A protein surface that mixes greasy side chains with hydroxyls and positive charges poses a double problem: a binder must cover the nonpolar parts without leaving polar groups buried and unpaired. The site here was such a surface, on a transglycosylase SLT domain-containing protein from an uncultured Caudovirales phage, and the binder was a nanobody. Nothing was measured at the bench; all structures and binding effects were computational predictions.

Target sequence, possibly one domain of the full protein: MLEKLLLLLAPTYVEQEKKVEITAVRQYVREQYSATQWKCIDELWQRESSWRTRNKPWRARNESSGAYGIPQALPASKMVSHGVDFTTNPITQVRWGMDYITKRYNTPCEALAFHNRKGWY

Starting nanobody: EVQLVESGGGLVQPGGSLRLSCAASGRLDGVDFIGWFRQAPGQEREFVALIYLSDGSTDYSDSAKGRFTISRDNAKNTVYLQMNSLKPEDTGVYFCAALDEEEEFRFYWGQGTQVTVSS

Residues are numbered sequentially along each chain, not by an antibody scheme. The starting model placed all three CDR loops on the target, together with framework residues F37, F47 and W109, which lay against the target's V80, S81 and V84. Each round edited the best design so far, called the parent sequence.

## Round 1: F33->I + Y52->R

In CDR1, F33 rested on the target's S77 and V80. In CDR2, Y52 lay against target P75 and hydrogen-bonded to S77. The double edit was predicted to underperform the parent sequence by a wide margin and was dropped. No reliable binding pose emerged. Removing two rings around the same serine may have cost too much packing, but the edits could not be judged separately.

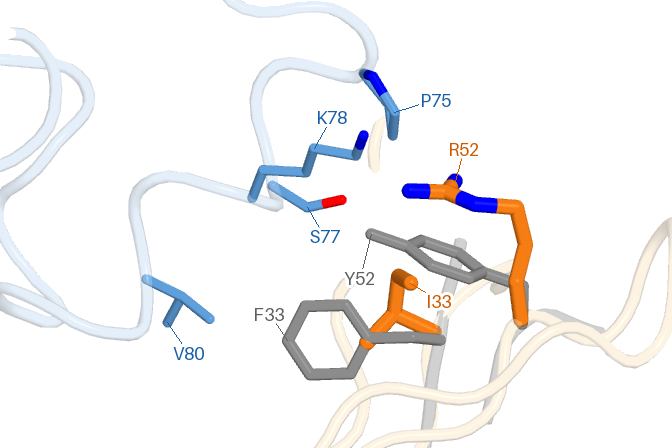
F33->I + Y52->R laid onto the parent's pose near target P75, S77, K78 and V80, with old side chains gray, new ones orange and target residues blue. The close-ups each come from a single predicted structure, whose polar contacts are dashed; a bond that most other predictions lack is treated as absent in the text.

## Round 2: D59->Q

D59, in CDR2, had no consistent contact with the target. Once glutamine was introduced, the nanobody became a tighter binder in the prediction, and this variant became the parent sequence. Q59 hydrogen-bonded to the backbone of target K78. Glutamine is one carbon longer than aspartate and can donate hydrogen bonds, which probably let it pair with a backbone carbonyl.

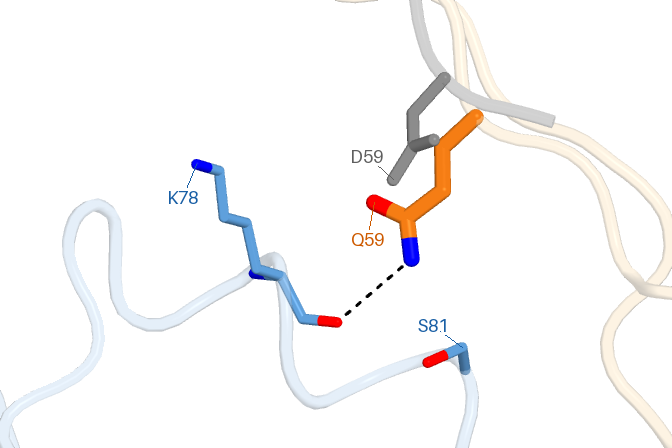
D59->Q beside target K78 and S81.

## Round 3: F105->T + F107->L

Both rings belonged to CDR3: F105 touched target Y68, A76, F86 and T87, while F107 covered V80, V84 and F86. After these edits, the binder was expected to bind far more loosely, and the parent sequence stayed. The variant could not be placed with confidence. Two smaller side chains plausibly left much of the hydrophobic patch uncovered.

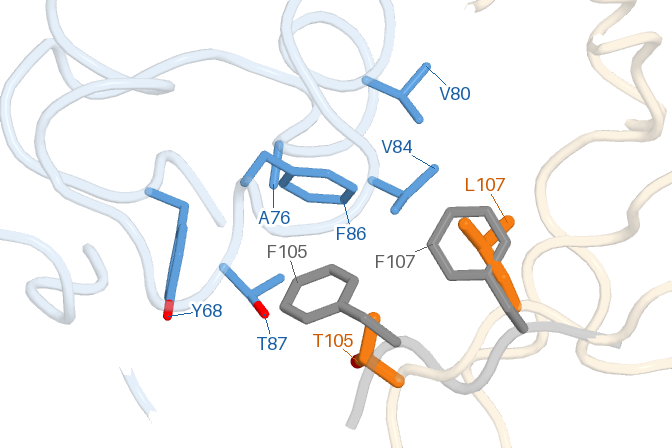
F105->T + F107->L laid onto the parent's pose, with target Y68, A76, V80, V84, F86 and T87.

## Round 4: Q59->H + F105->G

Q59 held the hydrogen bond to the target's K78 backbone, and F105 sat among target Y68, A76, F86 and T87. This pair was computed to fall far short of the parent sequence and was discarded. It gave no trustworthy pose. Glycine removes the side chain entirely and loosens a loop, making it a natural suspect, although histidine may also have disturbed the backbone bond.

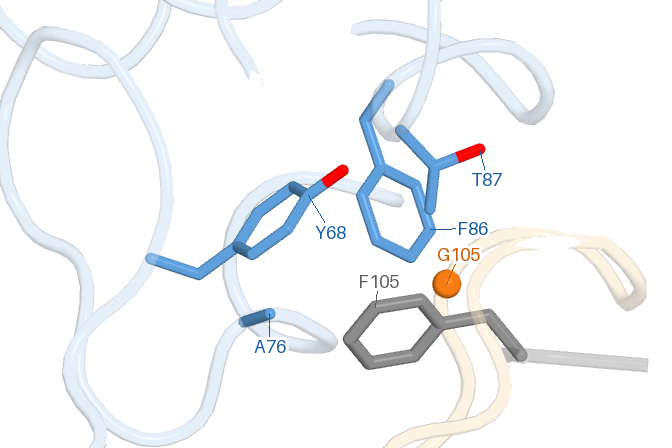
The F105->G edit with target Y68, A76, F86 and T87.

## Round 5: F33->Y

This edit added a hydroxyl to the CDR1 ring that leaned on target S77 and V80. With tyrosine in place, the nanobody became a much weaker binder in the model, so F33 was kept. The complex no longer had a dependable arrangement. The ring's tip may have had neither room nor a partner for a hydroxyl. An edit that looks conservative can be drastic at a packed position.

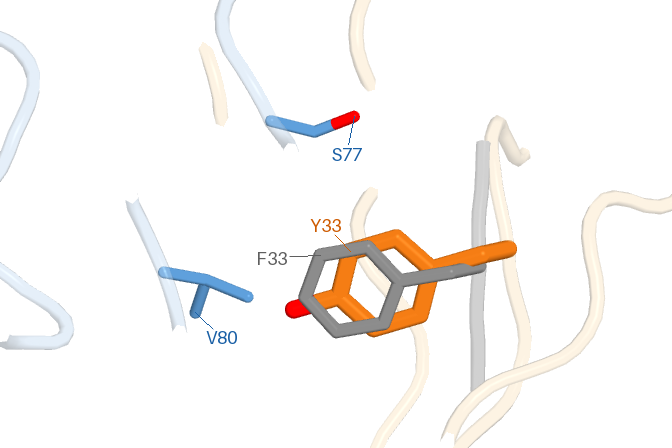
F33->Y near target S77 and V80.

## Round 6: Q59->E

Glutamate has nearly the shape of Q59, whose amide bonded to the backbone of target K78. After the edit, predicted binding was looser, and the parent sequence was retained. E59 only grazed K78. Like the original aspartate, glutamate normally cannot donate a hydrogen bond, which suggests that the amide mattered and length alone was insufficient. A nearby lysine did not guarantee a salt bridge.

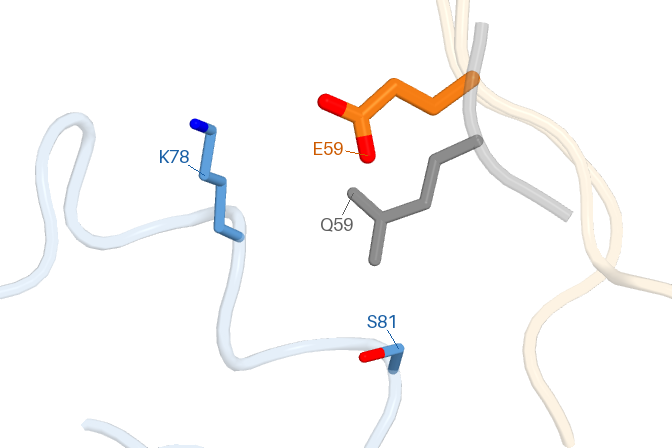
Q59->E beside target K78 and S81.

## Round 7: F107->L

F107, which spanned target V80, V84 and F86, was now edited alone. The variant was predicted to underperform the parent sequence and was set aside. L107 kept only the V84 contact, although the binder's L99 picked up target S77. Leucine seemed greasy enough to preserve a pose but too small to bridge the patch. The milder loss than in round 3 suggested that F105->T had added to the damage there.

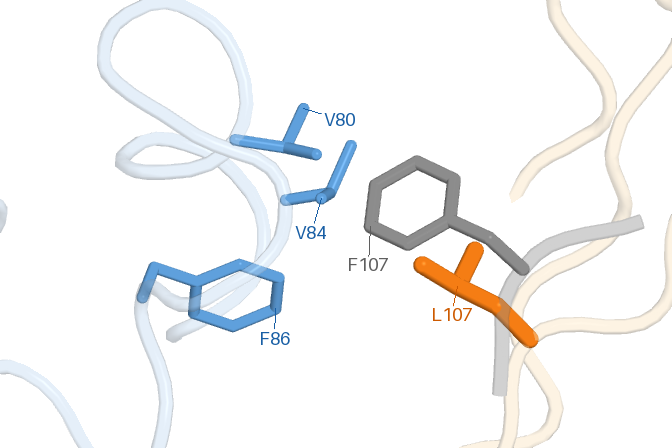
F107->L with target V80, V84 and F86.

## Round 8: F105->I

Isoleucine replaced the ring nestled among target Y68, A76, F86 and T87. Once it was introduced, the design became a far weaker binder by prediction, and F105 stayed. No convincing pose was found. This single edit indicated that hydrophobicity was not enough: a short, branched side chain probably could not replace a broad, flat ring beside two target aromatics.

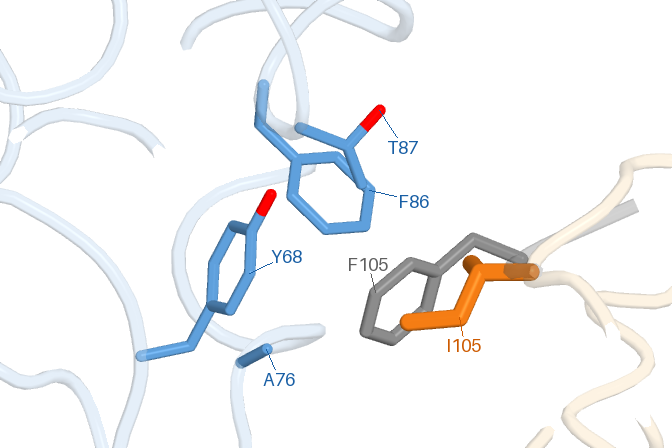
F105->I laid onto the parent's pose, with target Y68, A76, F86 and T87.

## Round 9: D32->E

D32, in CDR1, hydrogen-bonded to target S77. After it was lengthened to glutamate, the binder was expected to bind about as before, and the edit was not adopted. E32 kept the bond, while the binder's F105 lost contact with target Y68. Either carboxylate could apparently serve the serine, with no net benefit from extra reach.

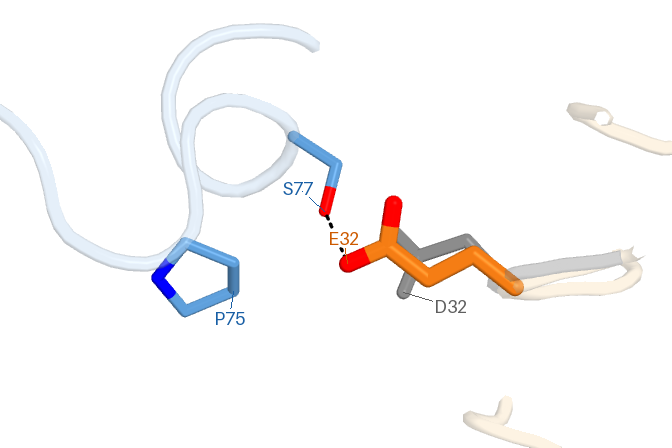
D32->E near target P75 and S77.

## Round 10: R106->P

R106 lay between the two CDR3 phenylalanines and made no lasting contact with the target. The proline variant was computed to perform far below the parent sequence, which remained in place. Its pose was unreliable, and lost side-chain contacts could not explain that. Proline restricts the backbone and removes its amide hydrogen, so it may have distorted the stretch that positioned both rings.

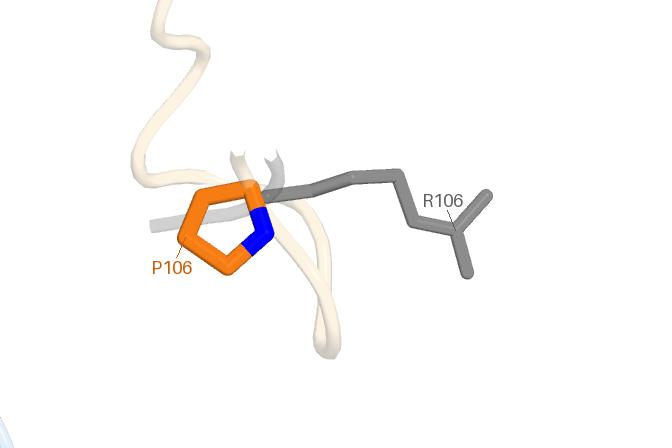
R106->P laid onto the parent's pose, with no target residue close enough to draw.

## Round 11: D32->N + F107->H

D32 bonded to target S77, and F107 lay across target V80, V84 and F86. With both edits introduced, the nanobody became a much weaker binder in the calculation, and neither was kept. The model settled on no credible pose. Histidine's polar ring may have suited the greasy patch poorly, but the loss of charge at binder position 32 could also have contributed.

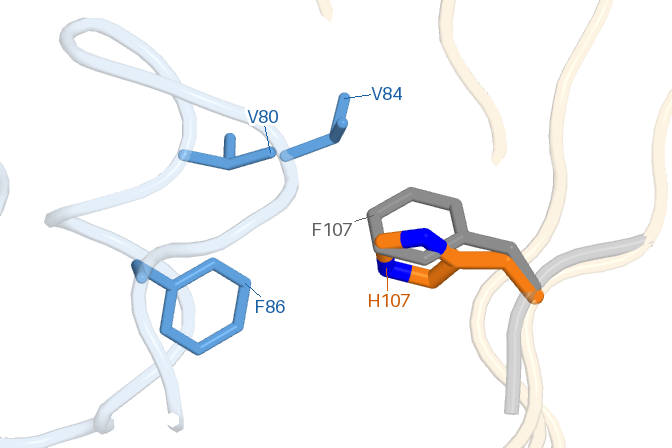
The F107->H edit laid onto the parent's pose, with target V80, V84 and F86.

## Round 12: Y52->R + D100->E

Y52 touched target P75 and hydrogen-bonded to S77, whereas D100, in CDR3, had no regular target partner. After the pair of edits, predicted binding was tighter, and both entered the parent sequence. R52 preserved both of tyrosine's contacts, as suits a long side chain with a polar tip, and E100 still made no stable contact. The contacts therefore did not explain the gain, and neither edit could claim it alone. Arginine was evidently acceptable here, shifting suspicion for round 1 toward F33->I or that particular combination.

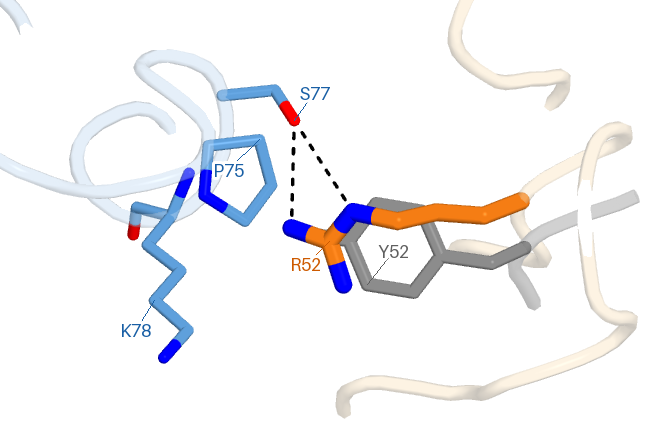
The Y52->R edit with target P75, S77 and K78.

## Round 13: E102->Q

This edit removed the charge from E102, a CDR3 residue with no persistent target contact. The variant was predicted to roughly match the parent sequence and was not carried forward. Q102 merely brushed target R61. The position seemed peripheral, with little depending on its charge.

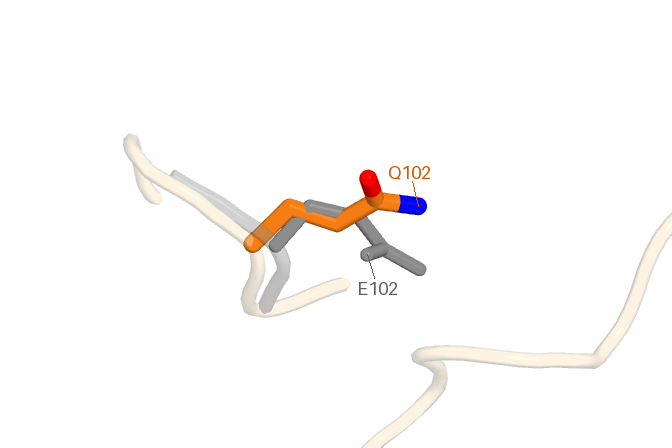
E102->Q, with no target residue close enough to draw.

## Round 14: F33->I + E101->R

F33 packed against target S77 and V80, and E101, in CDR3, formed a salt bridge with target R61. Once these edits were introduced, the design became a weaker binder in the model, and the parent sequence stood. I33 hardly reached S77, R101 had no steady partner, and the binder's L99 gained contact with S77. Lost packing and a positive charge near R61 were both plausible costs. A pose survived, however, so isoleucine at position 33 did not invariably abolish it.

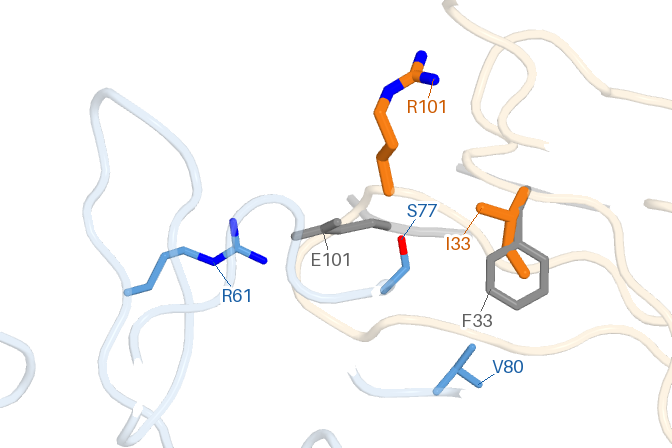
F33->I + E101->R with target R61, S77 and V80.

## Round 15: D32->P + F105->L

D32 supplied a hydrogen bond to target S77, and F105 in this parent touched target R61, Y68, A76 and T87. After the edits, the binder was expected to bind much more loosely, and both were rejected. No pose could be assigned confidently. Proline's side chain cannot hydrogen-bond and leucine lacks a flat aromatic face, so either might have been responsible.

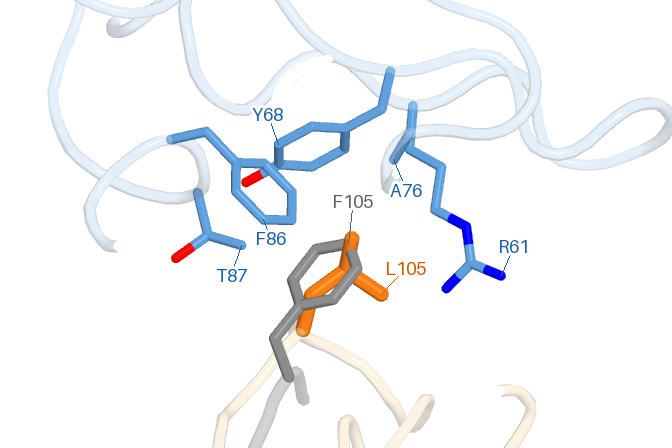
The F105->L edit with target R61, Y68, A76, F86 and T87.

## Round 16: E101->D + E102->Q

E101 was paired with target R61, while its neighbor E102 had no settled contact. Together, the edits were predicted to outperform the parent sequence, and both were kept. D101 maintained the salt bridge, and Q102 touched R61 only lightly. Because E102->Q alone had made little difference on the same parent, the gain pointed to E101->D, alone or in concert with it. The shorter acid may have held the bridge with less flexibility to lose.

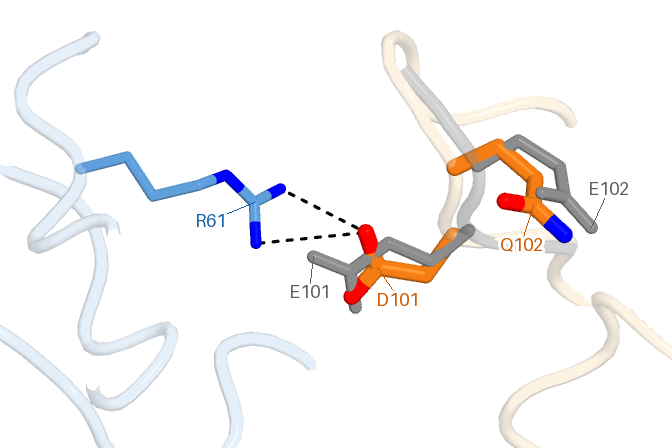
E101->D + E102->Q beside target R61.

## What the target favored

The best design came from round 16 and carried Y52->R + D59->Q + D100->E + E101->D + E102->Q. It had a confidently modelled interface and was predicted to bind far better than the start.

Final nanobody: EVQLVESGGGLVQPGGSLRLSCAASGRLDGVDFIGWFRQAPGQEREFVALIRLSDGSTQYSDSAKGRFTISRDNAKNTVYLQMNSLKPEDTGVYFCAALEDQEEFRFYWGQGTQVTVSS

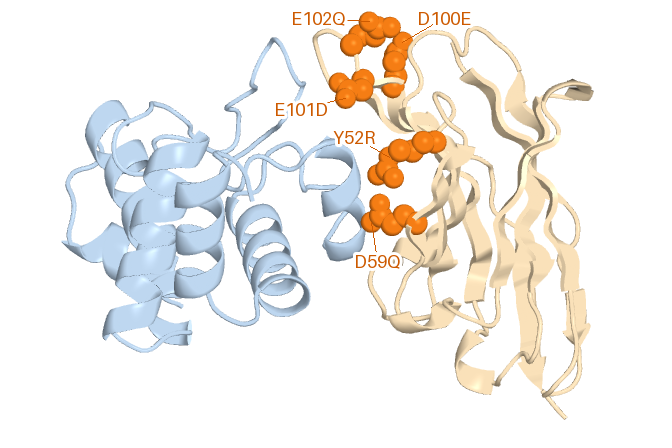
The final complex, with the target pale blue, the binder pale orange and side chains that differ from the start shown as orange spheres.

The predictions favored phenylalanine at three binder positions: F33 against target S77 and V80, F105 among R61, Y68, A76, F86 and T87, and F107 across V80, V84 and F86. The binder's F37, F47, L99 and W109 completed the nonpolar cover, although they were never edited.

Around that core, the models favored well-matched polar groups. Target S77 accepted either acid at binder position 32 and either tyrosine or arginine at 52. The target's K78 backbone preferred glutamine at 59, and its R61 paired with an acid at 101, best as aspartate alongside Q102. The final model also showed an untested salt bridge from framework D62 to target K103.

The predictions argued against shrinking the three rings, adding a hydroxyl at 33, placing an acid at 59 or putting proline at 106. Histidine at 59 or 107, asparagine or proline at 32, and arginine at 101 appeared only in unfavorable pairs, so the case against each was less certain.